The binder covered a stretch of β-strands and adjoining loops on a molybdopterin oxidoreductase from Frankia, possibly a single domain of the enzyme. This surface mixed nonpolar side chains with exposed backbone and a few charges. The binder, an 84-residue minibinder, lay against it with two helices and the loop between them.

Target sequence: MFTTARFLQGIVAFEGRGLATPFSLGPTFTYVVPDGTTAQPLYFRGGNSTDELICAILQRDSRPMRYFPIGARASVHIPLRVIEDLPPATRVDLYLAAPEGLTGTLVLDVGIVEL

Starting binder: QSASEAEEFALNVAENIIDQLEEGDIDEEEAKQLIEWFIKLIKELRAKGFINDEAYEELISMIRQYLYENSEELFEFFEEFIFQ

All structures and outcomes here were computed, with each effect judged by how a model rated the predicted interface, and nothing was measured. Each trial changed the binder and was compared with the reference, the best design up to that point.

## Trial 1: N16D

The binder's N16, in the first helix, rested against the target's Y67. Changing it to aspartate was predicted to weaken binding greatly. The model could no longer place the binder with confidence, perhaps because a negative charge was costly to bury beside an aromatic ring.

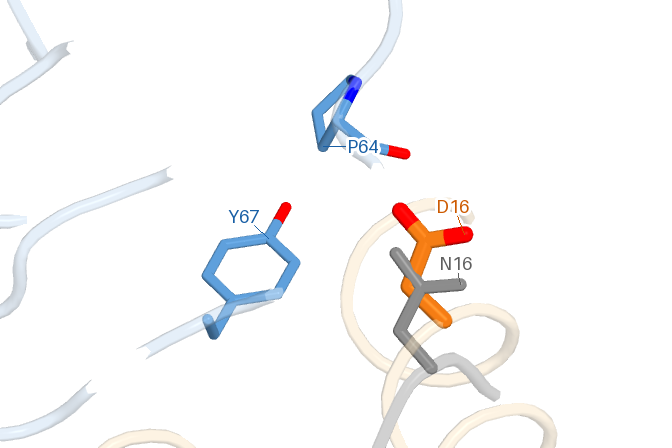
N16D near the target's P64 and Y67, with the old side chain in gray, the new one in orange and target residues in blue. Each close-up shows one of several predicted models, with close polar atoms joined by dashes; the description keeps to bonds found in a majority of the models.

## Trial 2: V13W and K40V

The binder's V13 also touched the target's Y67, while K40, in the second helix, grazed the target's L19 and L53. The double change scored far below the reference. No reliable pose emerged. Tryptophan may have been too bulky beside Y67, although its effect could not be separated from that of K40V.

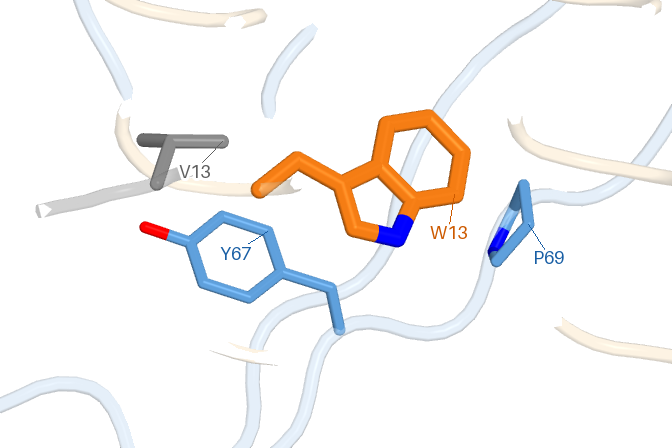
V13W with the target's Y67 and P69.

## Trial 3: E23A, D25E, Q33M and L34Q

The binder's E23 and D25 formed salt bridges with the target's R66, and D25 also touched V82. The binder's Q33 and L34 lay on the target's P69. With all four changed, the design was far less likely to bind, by the model. Its placement became uncertain, possibly because the charge pairing and the nonpolar packing were disturbed together.

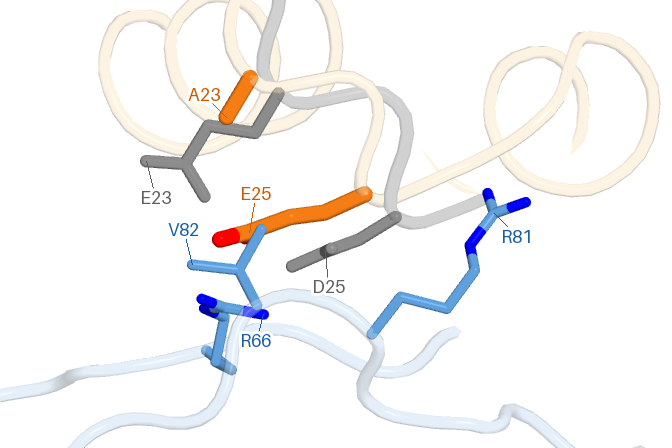
D25E and E23A with the target's R66, R81 and V82, the variant overlaid on the earlier design's pose.

## Trial 4: L41M

L41, in the binder's second helix, sat against the target's L19 and A20. Methionine here was predicted to strengthen binding greatly, and this design became the reference.

M41 kept the same partners. Elsewhere, the binder's N16 gained a hydrogen bond to the target's Y67, and D25 gained packing and a salt bridge with the target's R81. A flexible, unbranched side chain may have let the whole binder settle better.

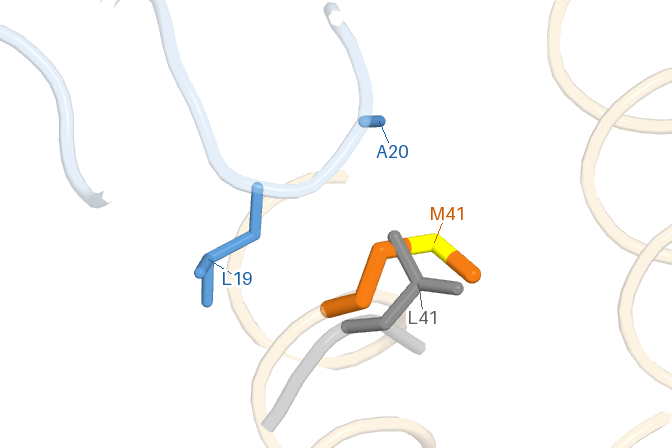
L41M with the target's L19 and A20.

## Trial 5: Q20H

The binder's Q20 lay against the target's R66 and Y67 and hydrogen-bonded to the Y67 backbone. Histidine was predicted to be deleterious.

H20 still touched R66 but bonded to the backbone of the target's M65 instead. The binder's N16 also lost its bond to Y67, and D25 lost contacts with the target's R81. The rigid ring probably could not reproduce glutamine's geometry along the strand.

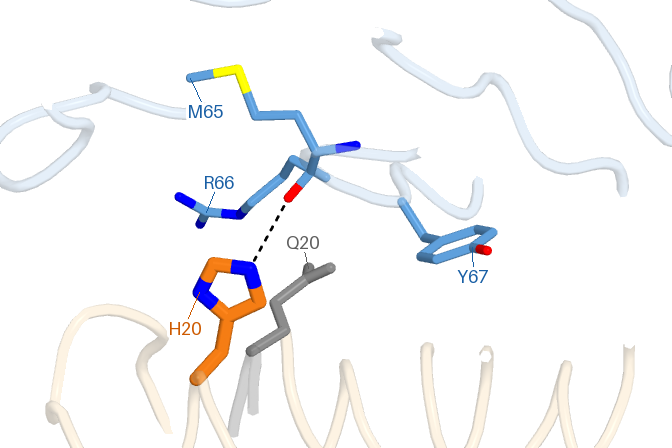
Q20H with the target's M65, R66 and Y67.

## Trial 6: E23D and W37F

In the reference, the binder's E23 sat near a like charge, the target's E84, and W37 touched the target's L53, C55, Y67 and A97. The pair of changes was predicted to stabilize the complex, and both were carried forward.

D23 had no lasting target contact, while F37 traded L53 for L19. The binder's E44 gained a hydrogen bond to the target's A20 backbone, though N16 and D25 each lost one. Less charge repulsion, a better-fitting ring or both could explain the gain.

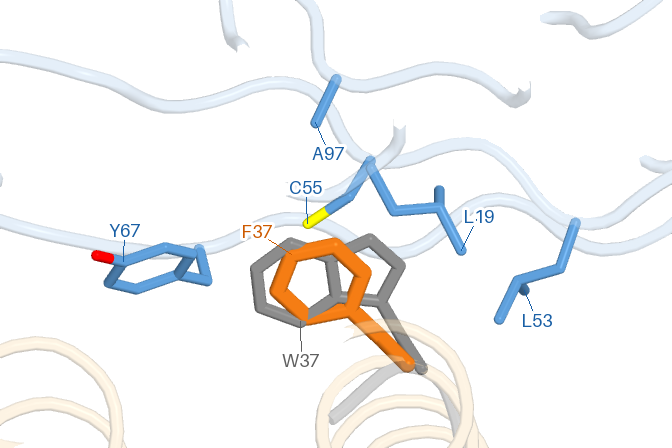
W37F with the target's L19, L53, C55, Y67 and A97.

## Trial 7: F9M, Q33V, K40Q and K48R

The binder's F9 covered the target's A20 and P22, Q33 touched P69, K40 brushed L19 and L53, and K48 formed a salt bridge with E100. Together, the four changes scored far below the reference. Every new residue kept its predecessor's partners, so the contacts did not explain the drop.

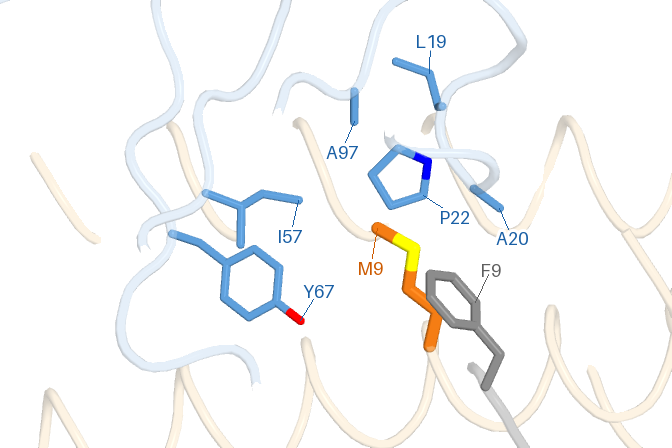
F9M with nearby target residues, including A20, P22 and Y67.

## Trial 8: E30D and L34E

The binder's E30 paired with the target's R66 and touched I78, while L34 rested on the target's Y67 and P69. These changes were predicted to destabilize the complex severely.

The binder shifted. D30 lost the salt bridge and hardly reached I78, E34 kept only P69, and the binder's Q20 and F37 both lost Y67. Placing a carboxylate on a nonpolar patch was a plausible cause, though the shorter D30 may have contributed.

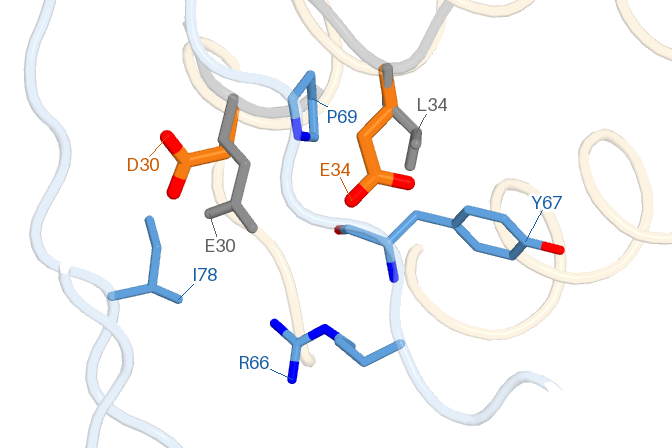
E30D and L34E with the target's R66, Y67, P69 and I78.

## Trial 9: F9I, Q20R, L34F and L45A

The binder's F9 touched the target's A20 and P22, Q20 held R66 and Y67, L34 lay on Y67 and P69, and L45 met A20. The model rated the variant much less likely to bind.

F34 kept its partners, but I9 lost the target's A20 and A45 scarcely reached it. R20 gave up the backbone hydrogen bond and brought a positive charge near the target's R66. Repulsion and thinner packing probably added up.

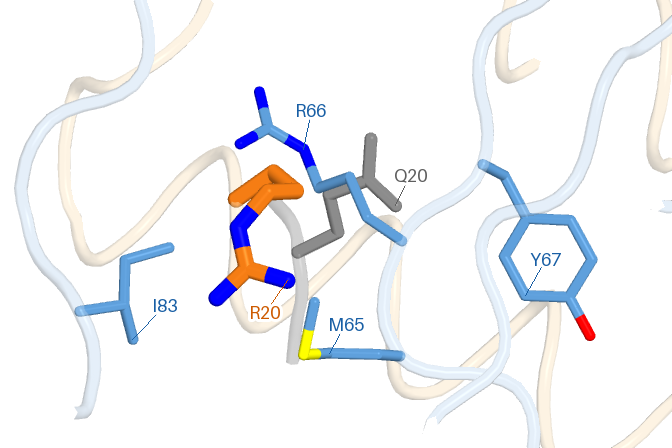
Q20R with the target's M65, R66, Y67 and I83.

## Trial 10: V13A, N16I, D23L and A55Q

The binder's V13 and N16 both touched the target's Y67, whereas its D23 and third-helix A55 had no regular partner. This set was predicted to strengthen binding, and all four changes entered the reference.

A13 stayed on Y67, I16 covered the target's P64 as well as Y67, and L23 reached the target's R81 and I83. Q55 made no steady contact. The binder's I26 and K40 gained packing, while E30 lost its salt bridge. Broader nonpolar coverage was a likely benefit, but no single change could be credited.

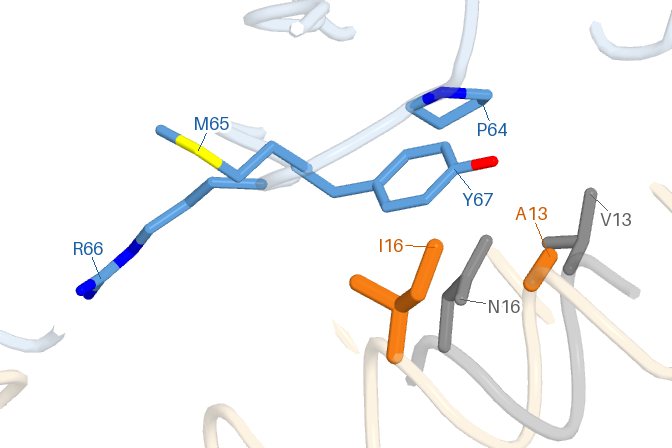
N16I and V13A with the target's P64, M65, R66 and Y67.

## Trial 11: Q33A

The binder's Q33 now touched the target's L53 and P69. Alanine was predicted to be neutral, so the reference stayed. A33 kept only P69, suggesting that the contact with L53 from this position added little.

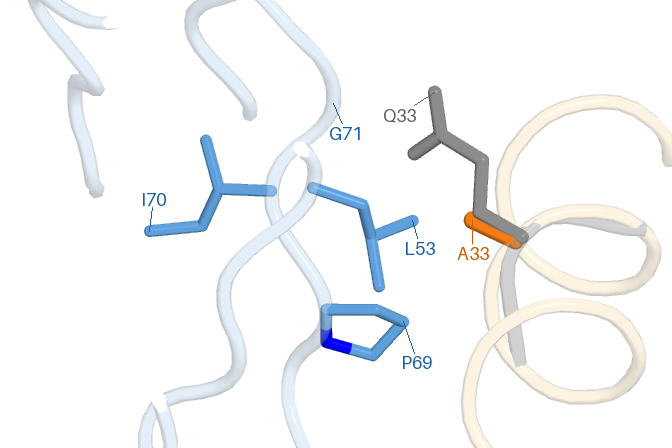
Q33A with the target's L53, P69, I70 and G71.

## Trial 12: E22A

E22, in the binder's first helix, had no consistent contact with the target. The alanine variant scored about level with the reference and was not kept. A22 was equally out of reach, which probably explained the indifference.

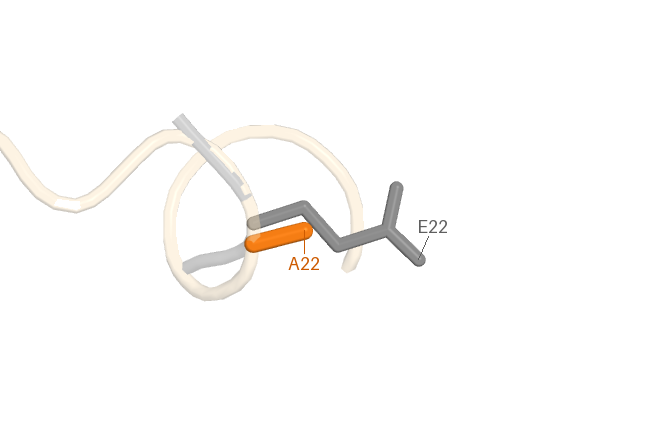
E22A, with no target residue near enough to be drawn.

## Trial 13: Q33N

This change shortened the binder's Q33, which lay on the target's L53 and P69, by one carbon. Predicted binding was essentially unchanged, and glutamine remained. N33 kept both partners, although the binder's E44 stopped packing against the target's L19. As with alanine, the position seemed tolerant of a smaller side chain.

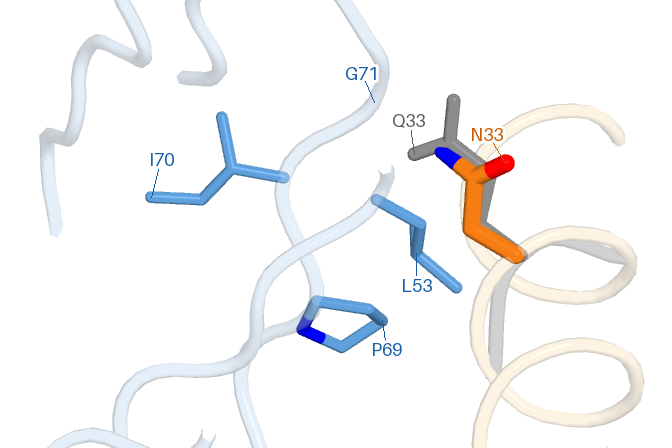
Q33N with the target's L53, P69, I70 and G71.

## Trial 14: F9G, N12S, A13V and I26K

The binder's F9 covered the target's A20 and P22, N12 skimmed P64, A13 touched Y67, and I26 rested on I78. The combination was predicted to be strongly deleterious.

The pose moved, none of the new residues held a contact, and the binder's D25 lost its packing and backbone bond with the target's R81. Removing nonpolar anchors at both 9 and 26 probably mattered more than restoring V13, which earlier references had accommodated.

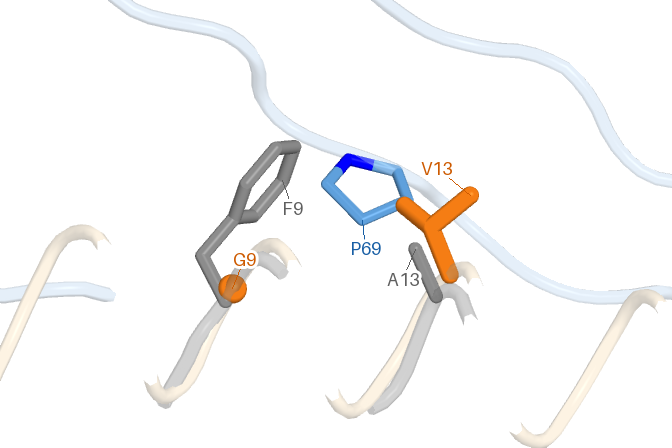
F9G and A13V with the target's P69, the old binder overlaid on the new pose.

## Trial 15: A6L and F9T

The binder's A6 had no steady partner, while F9 lay over the target's A20 and P22. Changing both was predicted to weaken binding sharply.

Neither L6 nor T9 engaged the target, and the binder's D25 moved its packing from the target's R81 to L80. Loss of the aromatic ring was the likelier cause, since all the variants lacking F9 scored poorly, though each carried other changes.

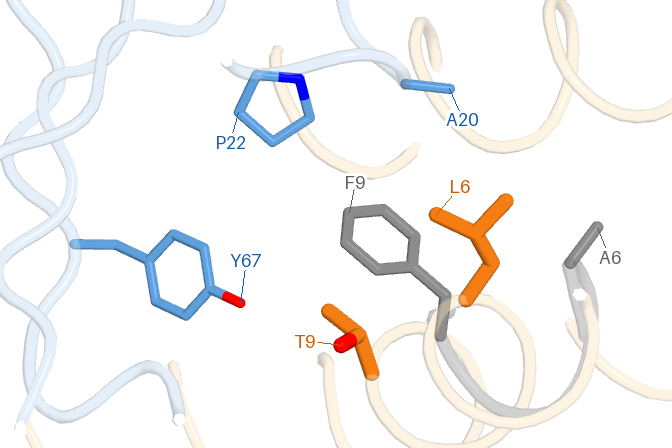
F9T and A6L with the target's A20, P22 and Y67.

## Trial 16: A13L, Q20D, I26L and E44G

The binder's A13 touched the target's Y67, Q20 held R66 and Y67, and I26 touched I78. Its E44 lay against the target's G18 and L19 and hydrogen-bonded to the backbone of L19 and A20. The variant scored far below the reference.

L13 and L26 kept their partners, and D20 retained the backbone bond and added a salt bridge with R66. However, G44 lost every contact, and the binder's F9 and L34 each lost a partner. Removing E44's hydrogen bonds and putting glycine in a helix may have outweighed the new charge pair.

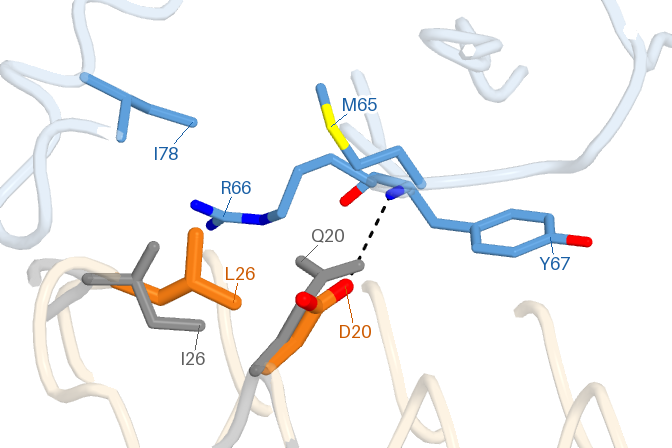
Q20D and I26L with the target's M65, R66, Y67 and I78.

## Trial 17: E30D and F37H

The binder's E30 touched the target's I78, and F37 nestled among the target's L19, C55, Y67 and A97. By the model, the double change made binding far less likely.

D30 moved to the target's P79. H37 left its nonpolar site for the target's P69, packing there and bonding to the backbone. A polar ring probably suited the original site poorly, but E30D, also present in trial 8, could not be excluded.

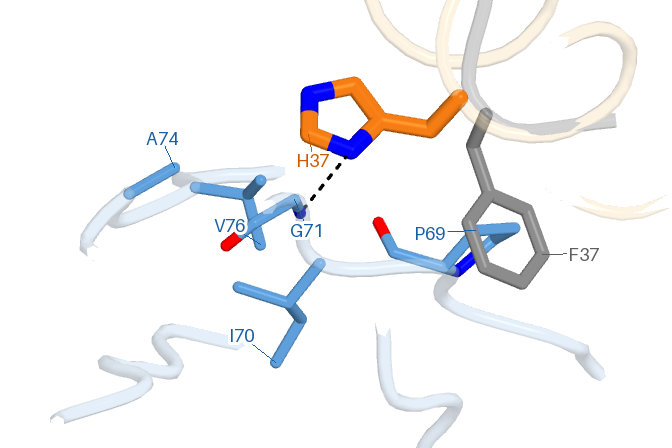
F37H with the target's P69, I70, G71, A74 and V76, the old binder overlaid on the new pose.

## What this target wanted from a binder

The best design came from trial 10 and carried V13A, N16I, E23L, W37F, L41M and A55Q relative to the start. It scored far above the starting binder, and its interface was predicted with confidence.

Final binder: QSASEAEEFALNAAEIIIDQLELGDIDEEEAKQLIEFFIKMIKELRAKGFINDEQYEELISMIRQYLYENSEELFEFFEEFIFQ

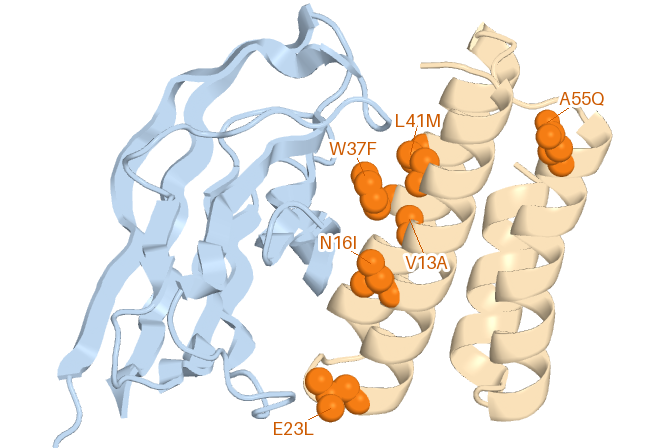
The whole final complex, with the target in pale blue, the binder in pale orange and side chains that differ from the start as orange spheres.

The predictions favored nonpolar cover around the target's Y67, supplied by a small residue at binder position 13, aliphatic ones at 16 and 34, and phenylalanine at 37. Over the target's L19, A20 and P22, they favored the binder's F9, L45 and especially M41, the only change that improved the score on its own. The binder's L23 and I26 extended this cover toward the target's I83 and I78.

The favored polar residues had specific partners. The binder's Q20 and E44 bonded to exposed target backbone, D25 paired with the target's R66 and held the R81 backbone, and K48 paired with the target's E100. Binder positions 22 and 33 tolerated alanine.

The predictions argued most directly against aspartate at binder position 16 and histidine at 20. With less certainty, because the changes came in groups, they also disfavored bulk at 13, arginine at 20, aspartate at 30, polar residues at 34 or 37, and the loss of F9 or E44.